A binder for the sulfur reduction protein DsrE, from a candidate division NC10 bacterium, faced a chemically mixed site. Leucines, valines and prolines offered greasy surface across helices and strands, but acidic and basic side chains lay among them. Covering such a surface means shutting out water while leaving charged and polar groups with suitable partners.

The target sequence: MGKQVTVLIRRPPLNSDKAAEGLRVAVGYTLAAGQRVTACFVGDGVYAAGPLQPAVVGAPELEKHLTTLKELGHRLVGDASAVRERPGLTLRPEVELLEPAEILDLLTVSDLVVPF

The starting design, a 68-residue minibinder: SIFFSPPSRVVMKEVFRRIVSDPNFKESDLSFDTLKKIYQSVAKEKGLTVPEEESEESVTILRILLGN

In silico complex, binder last:
């Protein structure tokens, strides 16, 4: 039976490989047993859902995982409030923007939440 | 990983609703300790028992969502 799994990305891509690790884990869930997966970017994690600066270590891997999740038909979600609070940040067009209340609903109905 | 039990979902949603609708709640009030006290108070008001691990993860998530 398929489960709803939300991978919660809270950490920025700079100085940490956790965002890339989280997205790699999300791809792993999609390949295993047909799980329904959402990658959800909140707080400073929203930086991982936008254009990555060339200096970001692991940027090609991170972008590859984003593309893979989208090609597999899984949701990419970003916190609209977090984006509004970060001047100049625009998320990739494939990332759906949700308000914090909508993200809370998403997290509470998920069968599993895996934070990174 | 986090699995939100039904009691923790009820408390988490109520805490979020109260804070968002409270005109006197300030961003400076978004400490972990303050939110945990509110969370625990809401659980007590509703007669709900929430595992400590779930309450702390709920507060951590609430802090991020409320504080950007």
């Amino acid at each position: 039976m398929g489960k709803q799994v939300t991978v919660l990305i809270r950490r920025p891509p700079l100085n940490s490989d956790k965002a890339a690790e989280g997205l790699r884990v999300a791809v792993g869930y999609t390949l295993a047993a047909g799980q329904r997966v959402t990658a959800c970017f909140v707080g400073d994690g929203v930086y991982a859902a936008g254009p990555l600066q060339p200096a970001v270590v692991g940027a090609p891997e991170l972008e590859k995982h984003l593309t893979t999740l989208k090609e597999l038909g899984h949701r990419l979600v970003g916190d609209a409030s977090a984006v509004r609070e970060r001047p100049g940040l625009t998320l990739r067009p494939e990332v759906e923007l949700l308000e914090p209340a909508e993200i809370l609903d998403l997290l509470t109905v998920s069968d599993l939440v895996v934070p990174f | 990983s986090i699995f939100f039990s039904p009691p923790s979902r009820v408390v988490m949603k109520e805490v979020f609703r109260r804070i968002v609708s409270d005109p006197n709640f300030k961003e400076s009030d978004l400490s972990f300790d303050t939110l945990k006290k509110i969370y625990q108070s809401v659980a007590k008001e509703k007669g709900l028992t929430v595992p400590e691990e779930e309450s702390e993860e709920s507060v951590t998530i609430l802090r991020i969502l409320l504080g950007n």

Structures and binding effects alike were computed and judged by a model's score, not measured.

In the starting complex, the binder's N-terminal loop lay along the target strand carrying V113. Its first helix faced the target helix running from P100 to T108, and its third helix and C-terminus reached toward the target's V42 and S81. Each variant carried one mutation in the binder and was compared with the parent, the best design up to that point.

The first mutation was F16M, in helix 1, where the phenylalanine rested against the target's P100, A101 and L104. It was predicted to be tolerated, with no real change, and the parent stayed. Methionine covered the same three residues, suggesting that this nonpolar patch did not require a ring. Elsewhere, the binder's E27 came near the target's like-charged E85.

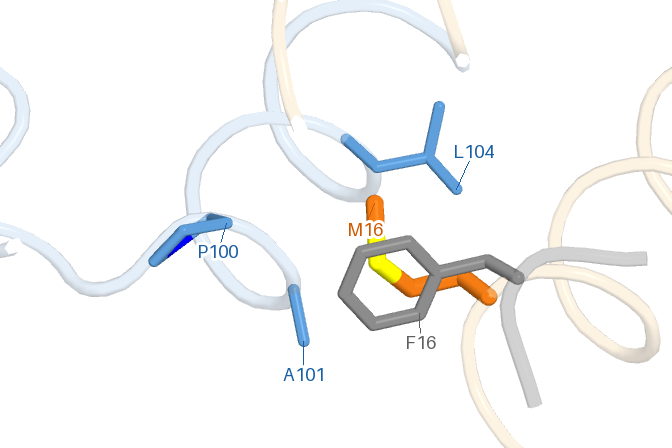
F16M beside the target's P100, A101 and L104, with the old side chain gray, the new one orange and target residues blue. Here and below, any dashes link polar atoms that lie close in one sampled model; the description keeps to bonds found in a majority of the models.

K13L replaced a helix 1 lysine that formed a salt bridge with the target's D105 and leaned on T108. This variant was expected to be a weaker binder. Leucine touched L104 instead, and the N-terminal loop changed register, with the binder's F4 taking over the backbone hydrogen bond to the target's V113 from I2. The new greasy contact probably could not repay the lost charge pair.

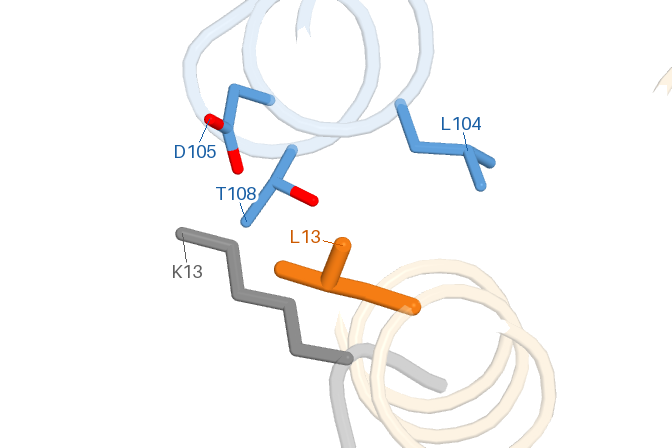
K13L with the target's L104, D105 and T108.

In helix 3, I61E put an acid in place of an isoleucine that packed against the target's L107. The mutation was predicted to be severely damaging. The model could not place the variant with confidence, so no new contacts could be read. Burying a carboxylate against leucine would plausibly cost too much.

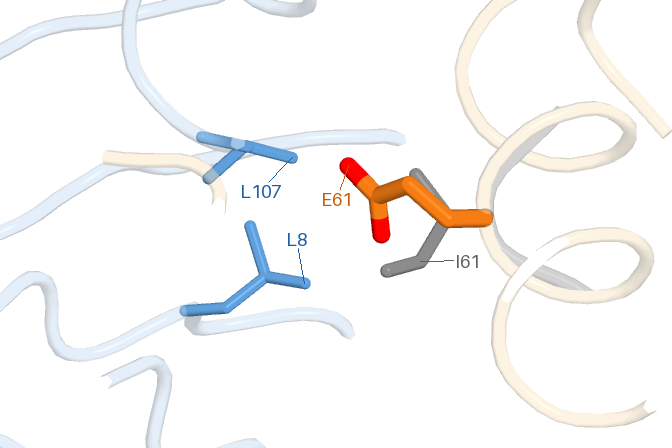
I61E, overlaid on the parent's pose, with the target's L8 and L107.

One turn along, L65D changed a leucine lying against the target's I103 and L104. It was expected to hurt badly, and it too yielded no reliable binding geometry. Aspartate is short and charged, a likely mismatch for those hydrocarbon side chains.

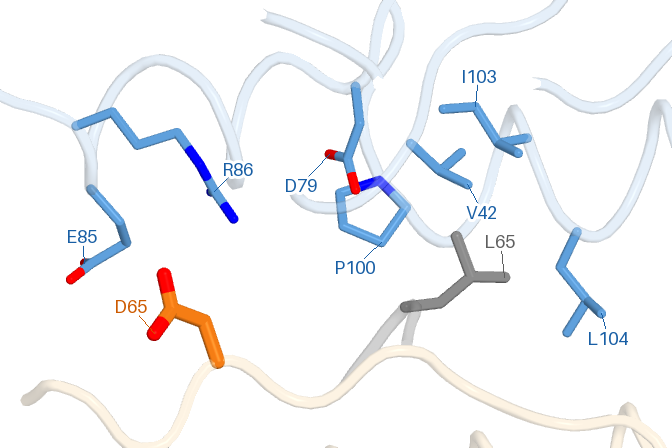
L65D, overlaid on the parent's pose, near the target's D79, I103 and L104.

R9K exchanged one base for another in helix 1, where arginine packed against the target's T108 and hydrogen-bonded to its backbone. The variant was superior by the score and became the parent. Lysine kept both interactions, while the binder's F4 lost touch with the target's L107. The contacts did not explain the gain, though a slimmer cation may have fitted the end of the target helix better.

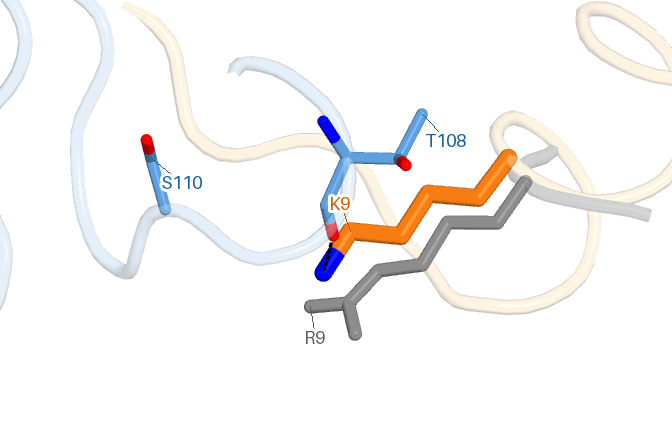
R9K with the target's T108 and S110.

L65E tried a longer acid in place of the leucine facing the target's I103 and L104. The result was expected to be a much weaker binder. Glutamate touched P100 instead and sat close to the target's D79, an unfavorable pairing of negative charges. Helix 1 gained some contacts, but the binder's I2 lost its backbone bond to the target's V113. Lost packing and repulsion probably both contributed.

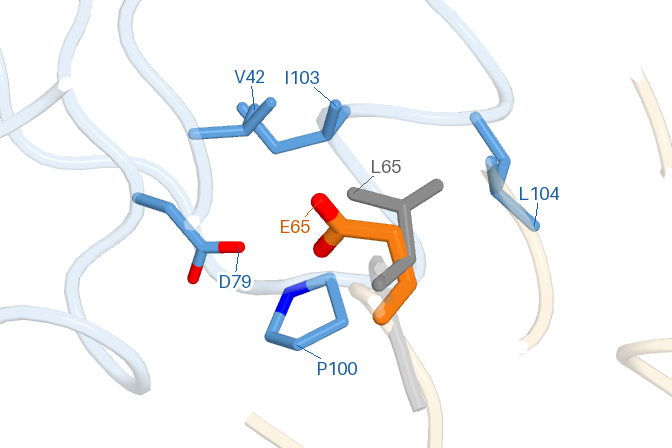
L65E among the target's V42, D79, P100, I103 and L104.

In the N-terminal loop, F3R replaced a phenylalanine that only grazed the target's D111. This was predicted to be advantageous, and it was carried forward alongside R9K. Arginine made a hydrogen bond to the backbone of D111. A mostly unused hydrophobic ring had become a polar partner for the target, which may account for the gain.

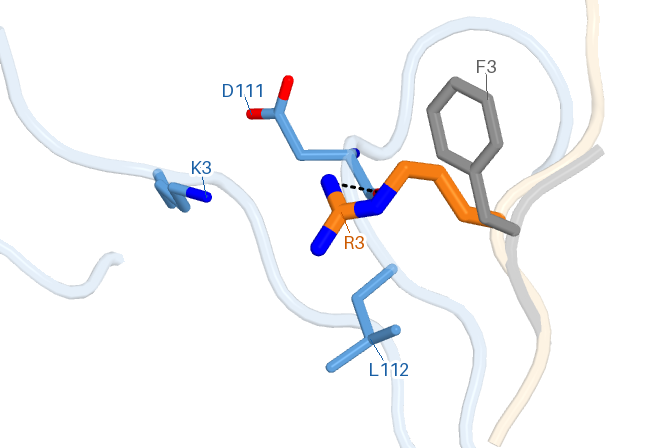
F3R with the target's K3, D111 and L112.

S28K added a positive charge at a loop serine with no lasting hold on the target. The variant was inferior by the score and was dropped. Lysine found no partner either, yet the binder's N68 lost its hydrogen bonds to the target's S81 and R86, and L65 traded the target's V42 for P100. Any effect seemed indirect, and its route was unclear.

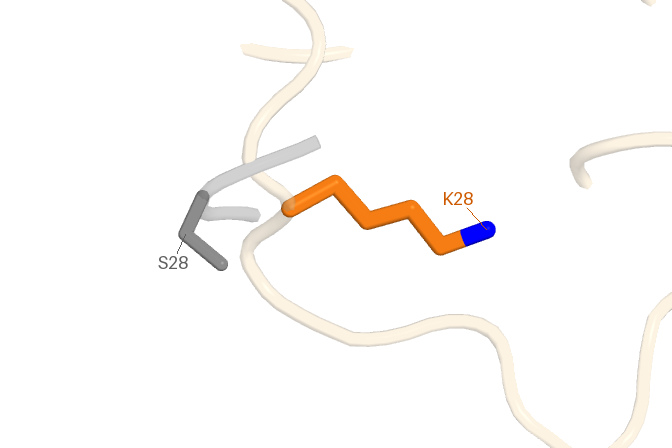
S28K, with the parent overlaid on the variant's pose and no target residue close enough to draw.

S41A removed a hydroxyl from helix 2, at another serine clear of the interface. It was expected neither to help nor to hurt, so the parent remained. Alanine also stayed away from the target, and a lost contact between the binder's L65 and the target's V42 made no evident difference.

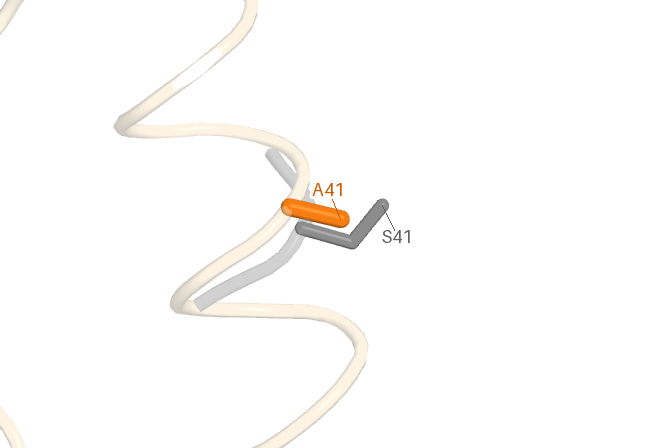
S41A, with no target residue close enough to draw.

M12F put a ring into helix 1, where methionine lay against the target's L104. The predicted damage was large. Phenylalanine reached both L104 and T108, but the neighboring K13 lost its salt bridge to the target's D105, and L65 came off the target's V42. The rigid ring probably crowded a space that flexible methionine could fit, so touching more of the target brought no benefit.

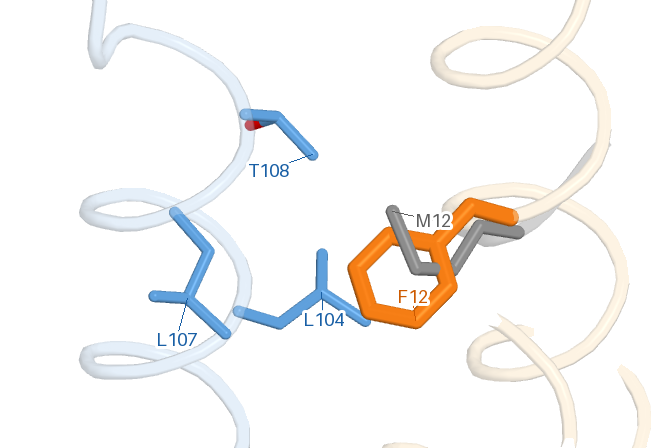
M12F against the target's L104, L107 and T108.

T34N altered a helix 2 threonine that had no consistent contact with the target. By the score the variant was level with the parent, which was kept. Asparagine made no steady contact either, as might be expected of a polar swap away from the interface.

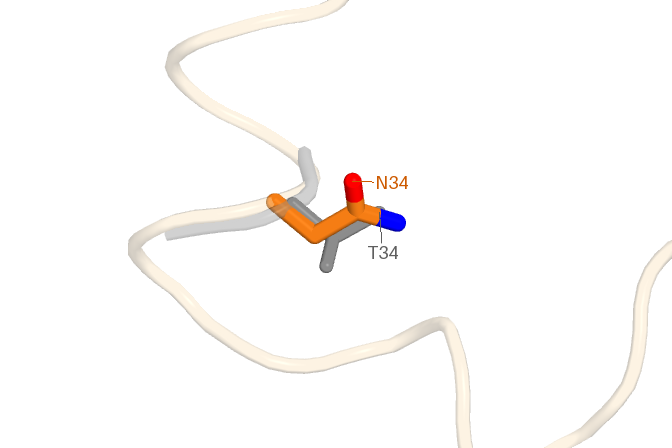
T34N, with no target residue within drawing range.

S21A changed a helix 1 serine that also stood apart from the target. It was predicted to be neutral and was not adopted. Alanine generally suits helices, but here it gained no contact across the interface.

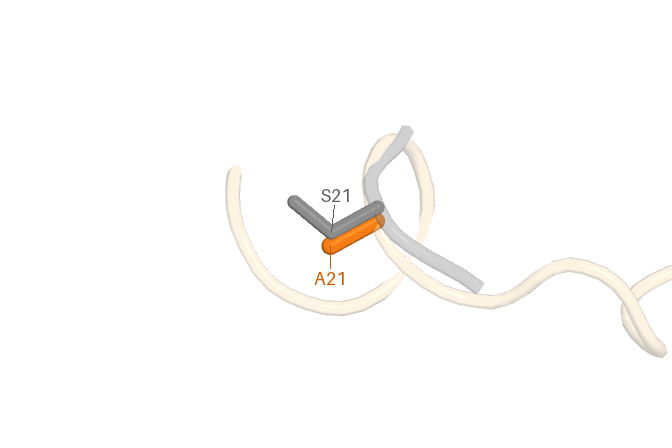
S21A, shown without nearby target residues.

F16W enlarged the ring resting on the target's P100, A101 and L104. The mutation was predicted to be tolerated without benefit, leaving phenylalanine in place. Tryptophan covered the same trio, although the binder's K13 lost a contact with L104. With methionine, phenylalanine and tryptophan all comparable, this patch appeared to accept large hydrophobic side chains of quite different shapes.

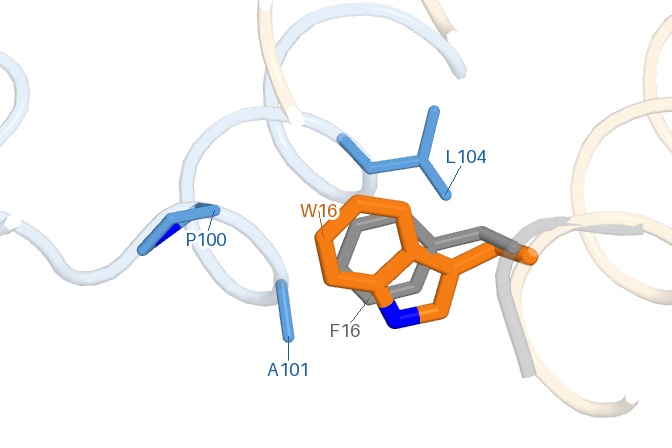
F16W over the target's P100, A101 and L104.

K9H revisited the lysine that packed on the target's T108 and bonded to its backbone. This variant was expected to be a weaker binder. Histidine preserved both interactions, so the contacts alone gave no reason. It is shorter and usually uncharged, and may have suited the backbone carbonyls at the helix end less well than lysine's flexible, charged tip.

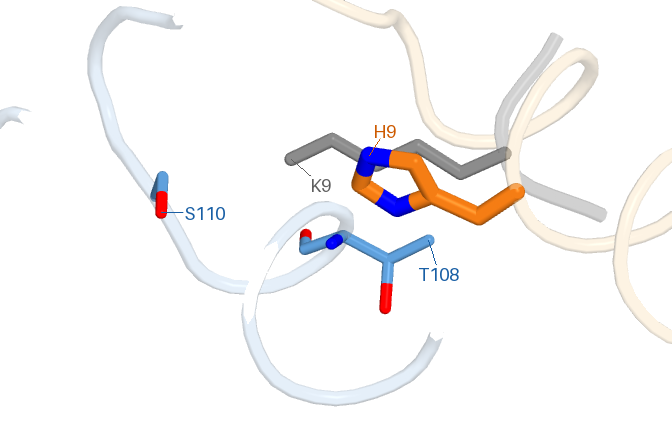
K9H with the target's T108 and S110.

I61G removed the side chain of an isoleucine that, in this parent, touched both L8 and L107 of the target. It was far inferior by the score. Glycine held no steady contact, and the binder's L65 lost the target's V42. The mutation likely left a hole in the interface and may also have loosened helix 3.

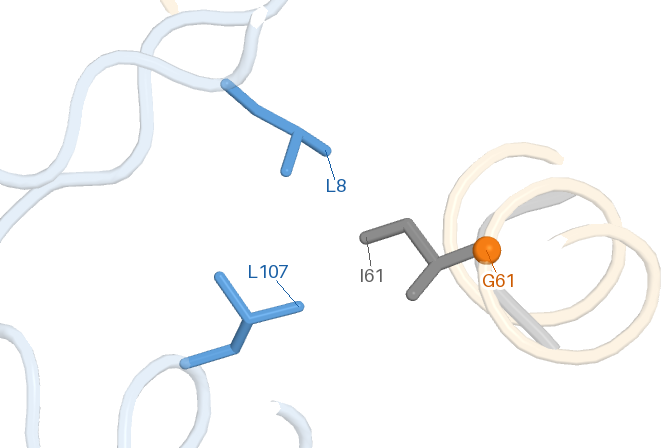
I61G with the target's L8 and L107.

L65Y placed a larger, aromatic residue where leucine nestled among the target's V42, I103 and L104. This was expected to hurt greatly. Tyrosine kept those neighbors, added P100 and hydrogen-bonded to D79, but the whole binder shifted. Its N-terminal loop lost the S1 contacts and the backbone bond from I2 to the target's V113. The ring was probably too bulky to fit without disturbing the rest of the interface.

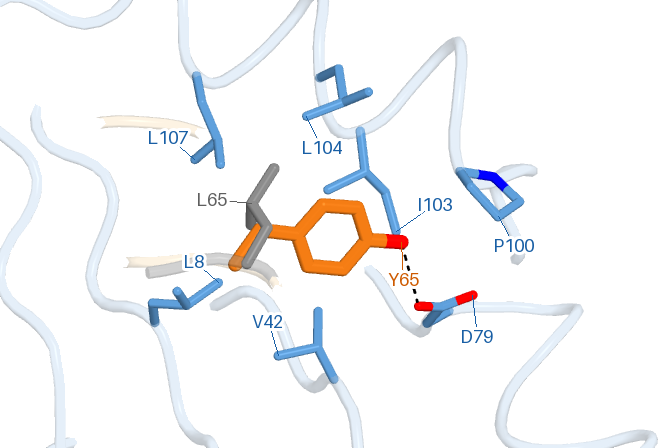
L65Y near the target's V42, D79, P100, I103 and L104, with the parent overlaid on the variant's pose.

I61L moved just one methyl group in the side chain contacting the target's L8 and L107. The variant was expected to be a far weaker binder. Leucine retained L8 but missed L107. Elsewhere, the binder's K9 gained a bond to the backbone of the target's S110, and S1 left the target's L112. Taken with glutamate and glycine, this suggested that the site needed isoleucine's particular shape as well as its hydrophobicity.

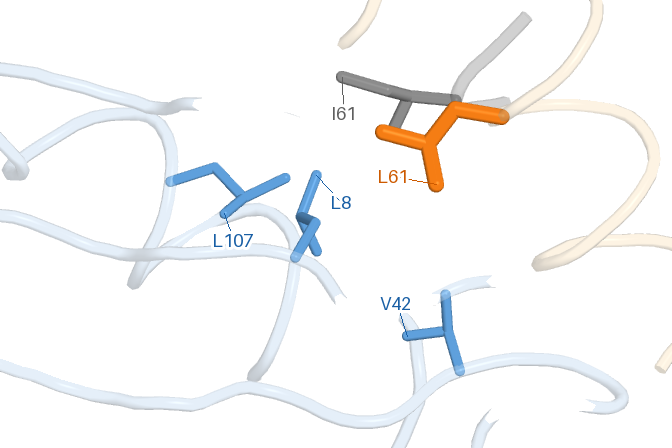
I61L with the target's L8, V42 and L107.

L65Q offered a neutral amide in place of the leucine packed against the target's V42, I103 and L104. It was predicted to be highly damaging, and no trustworthy pose emerged. Charge alone therefore seemed unable to explain the results with aspartate and glutamate. The pocket apparently favored a nonpolar side chain of about leucine's size.

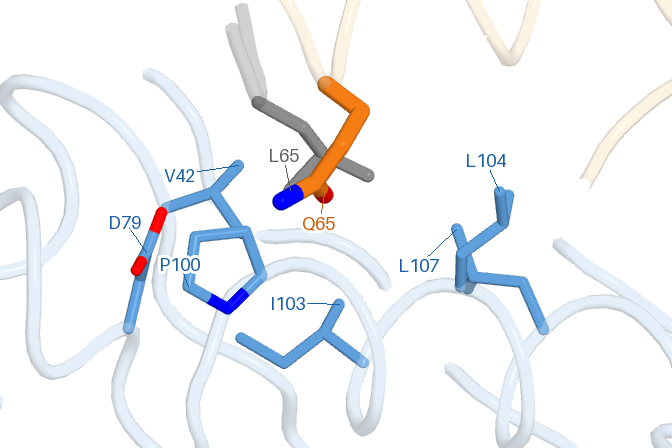
L65Q near the target's V42, I103 and L104.

N68D made the C-terminal asparagine acidic. The original residue hydrogen-bonded to the target's S81, packed against S81, A82 and E85, and bonded through its backbone to R86. The mutation was expected to hurt. Aspartate gained a salt bridge with R86 and had a backbone bond to S81, but it also approached D79, while the binder's L65 slid from the target's V42 to P100. Repulsion and altered packing may have outweighed the new ion pair.

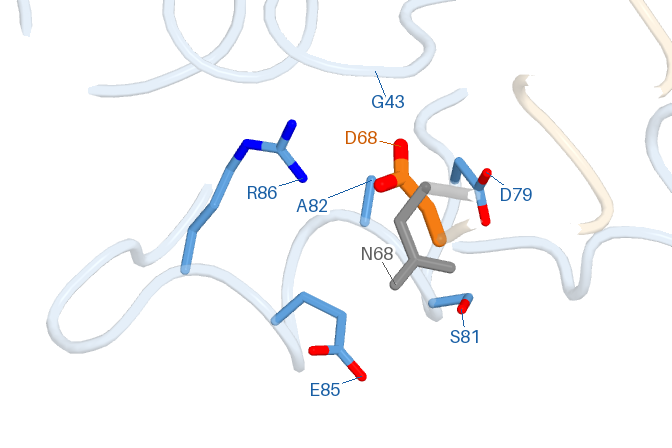
N68D among the target's D79, S81, A82, E85 and R86.

The best design overall carried just R9K and F3R. It was far superior to the starting design by the score, and its interface was predicted with confidence.

Its sequence: SIRFSPPSKVVMKEVFRRIVSDPNFKESDLSFDTLKKIYQSVAKEKGLTVPEEESEESVTILRILLGN

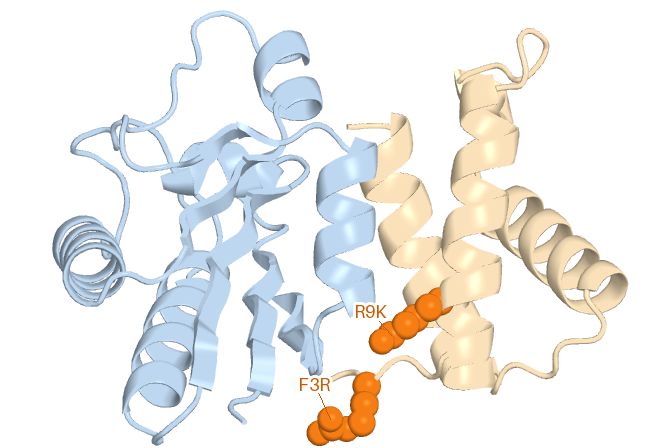
The final complex, with the target pale blue, the binder pale orange and the changed side chains as orange spheres.

For this target, the predictions favored a closely fitted hydrophobic center. The binder's I61 bridged the target's L8 and L107, L65 sat among the target's V42, I103 and L104, and M12 lay against L104. Every substitution tried at these three positions was predicted to be very costly. Position 16, over the target's P100 and A101, was more forgiving and accepted phenylalanine, methionine or tryptophan.

Around that center, the predictions favored specific polar partners: arginine at binder position 3 for the backbone of D111, lysine at 9 for the backbone of T108, lysine at 13 for D105, and neutral asparagine at 68 beside S81. The better designs also kept the backbone pairing between the binder's I2 and the target's V113. The predictions argued against polar groups, cavities or extra bulk in the center, and against acids near the target's D79. Mutations away from the interface brought no predicted gain, and extra contacts were a poor guide when they came at the expense of existing ones.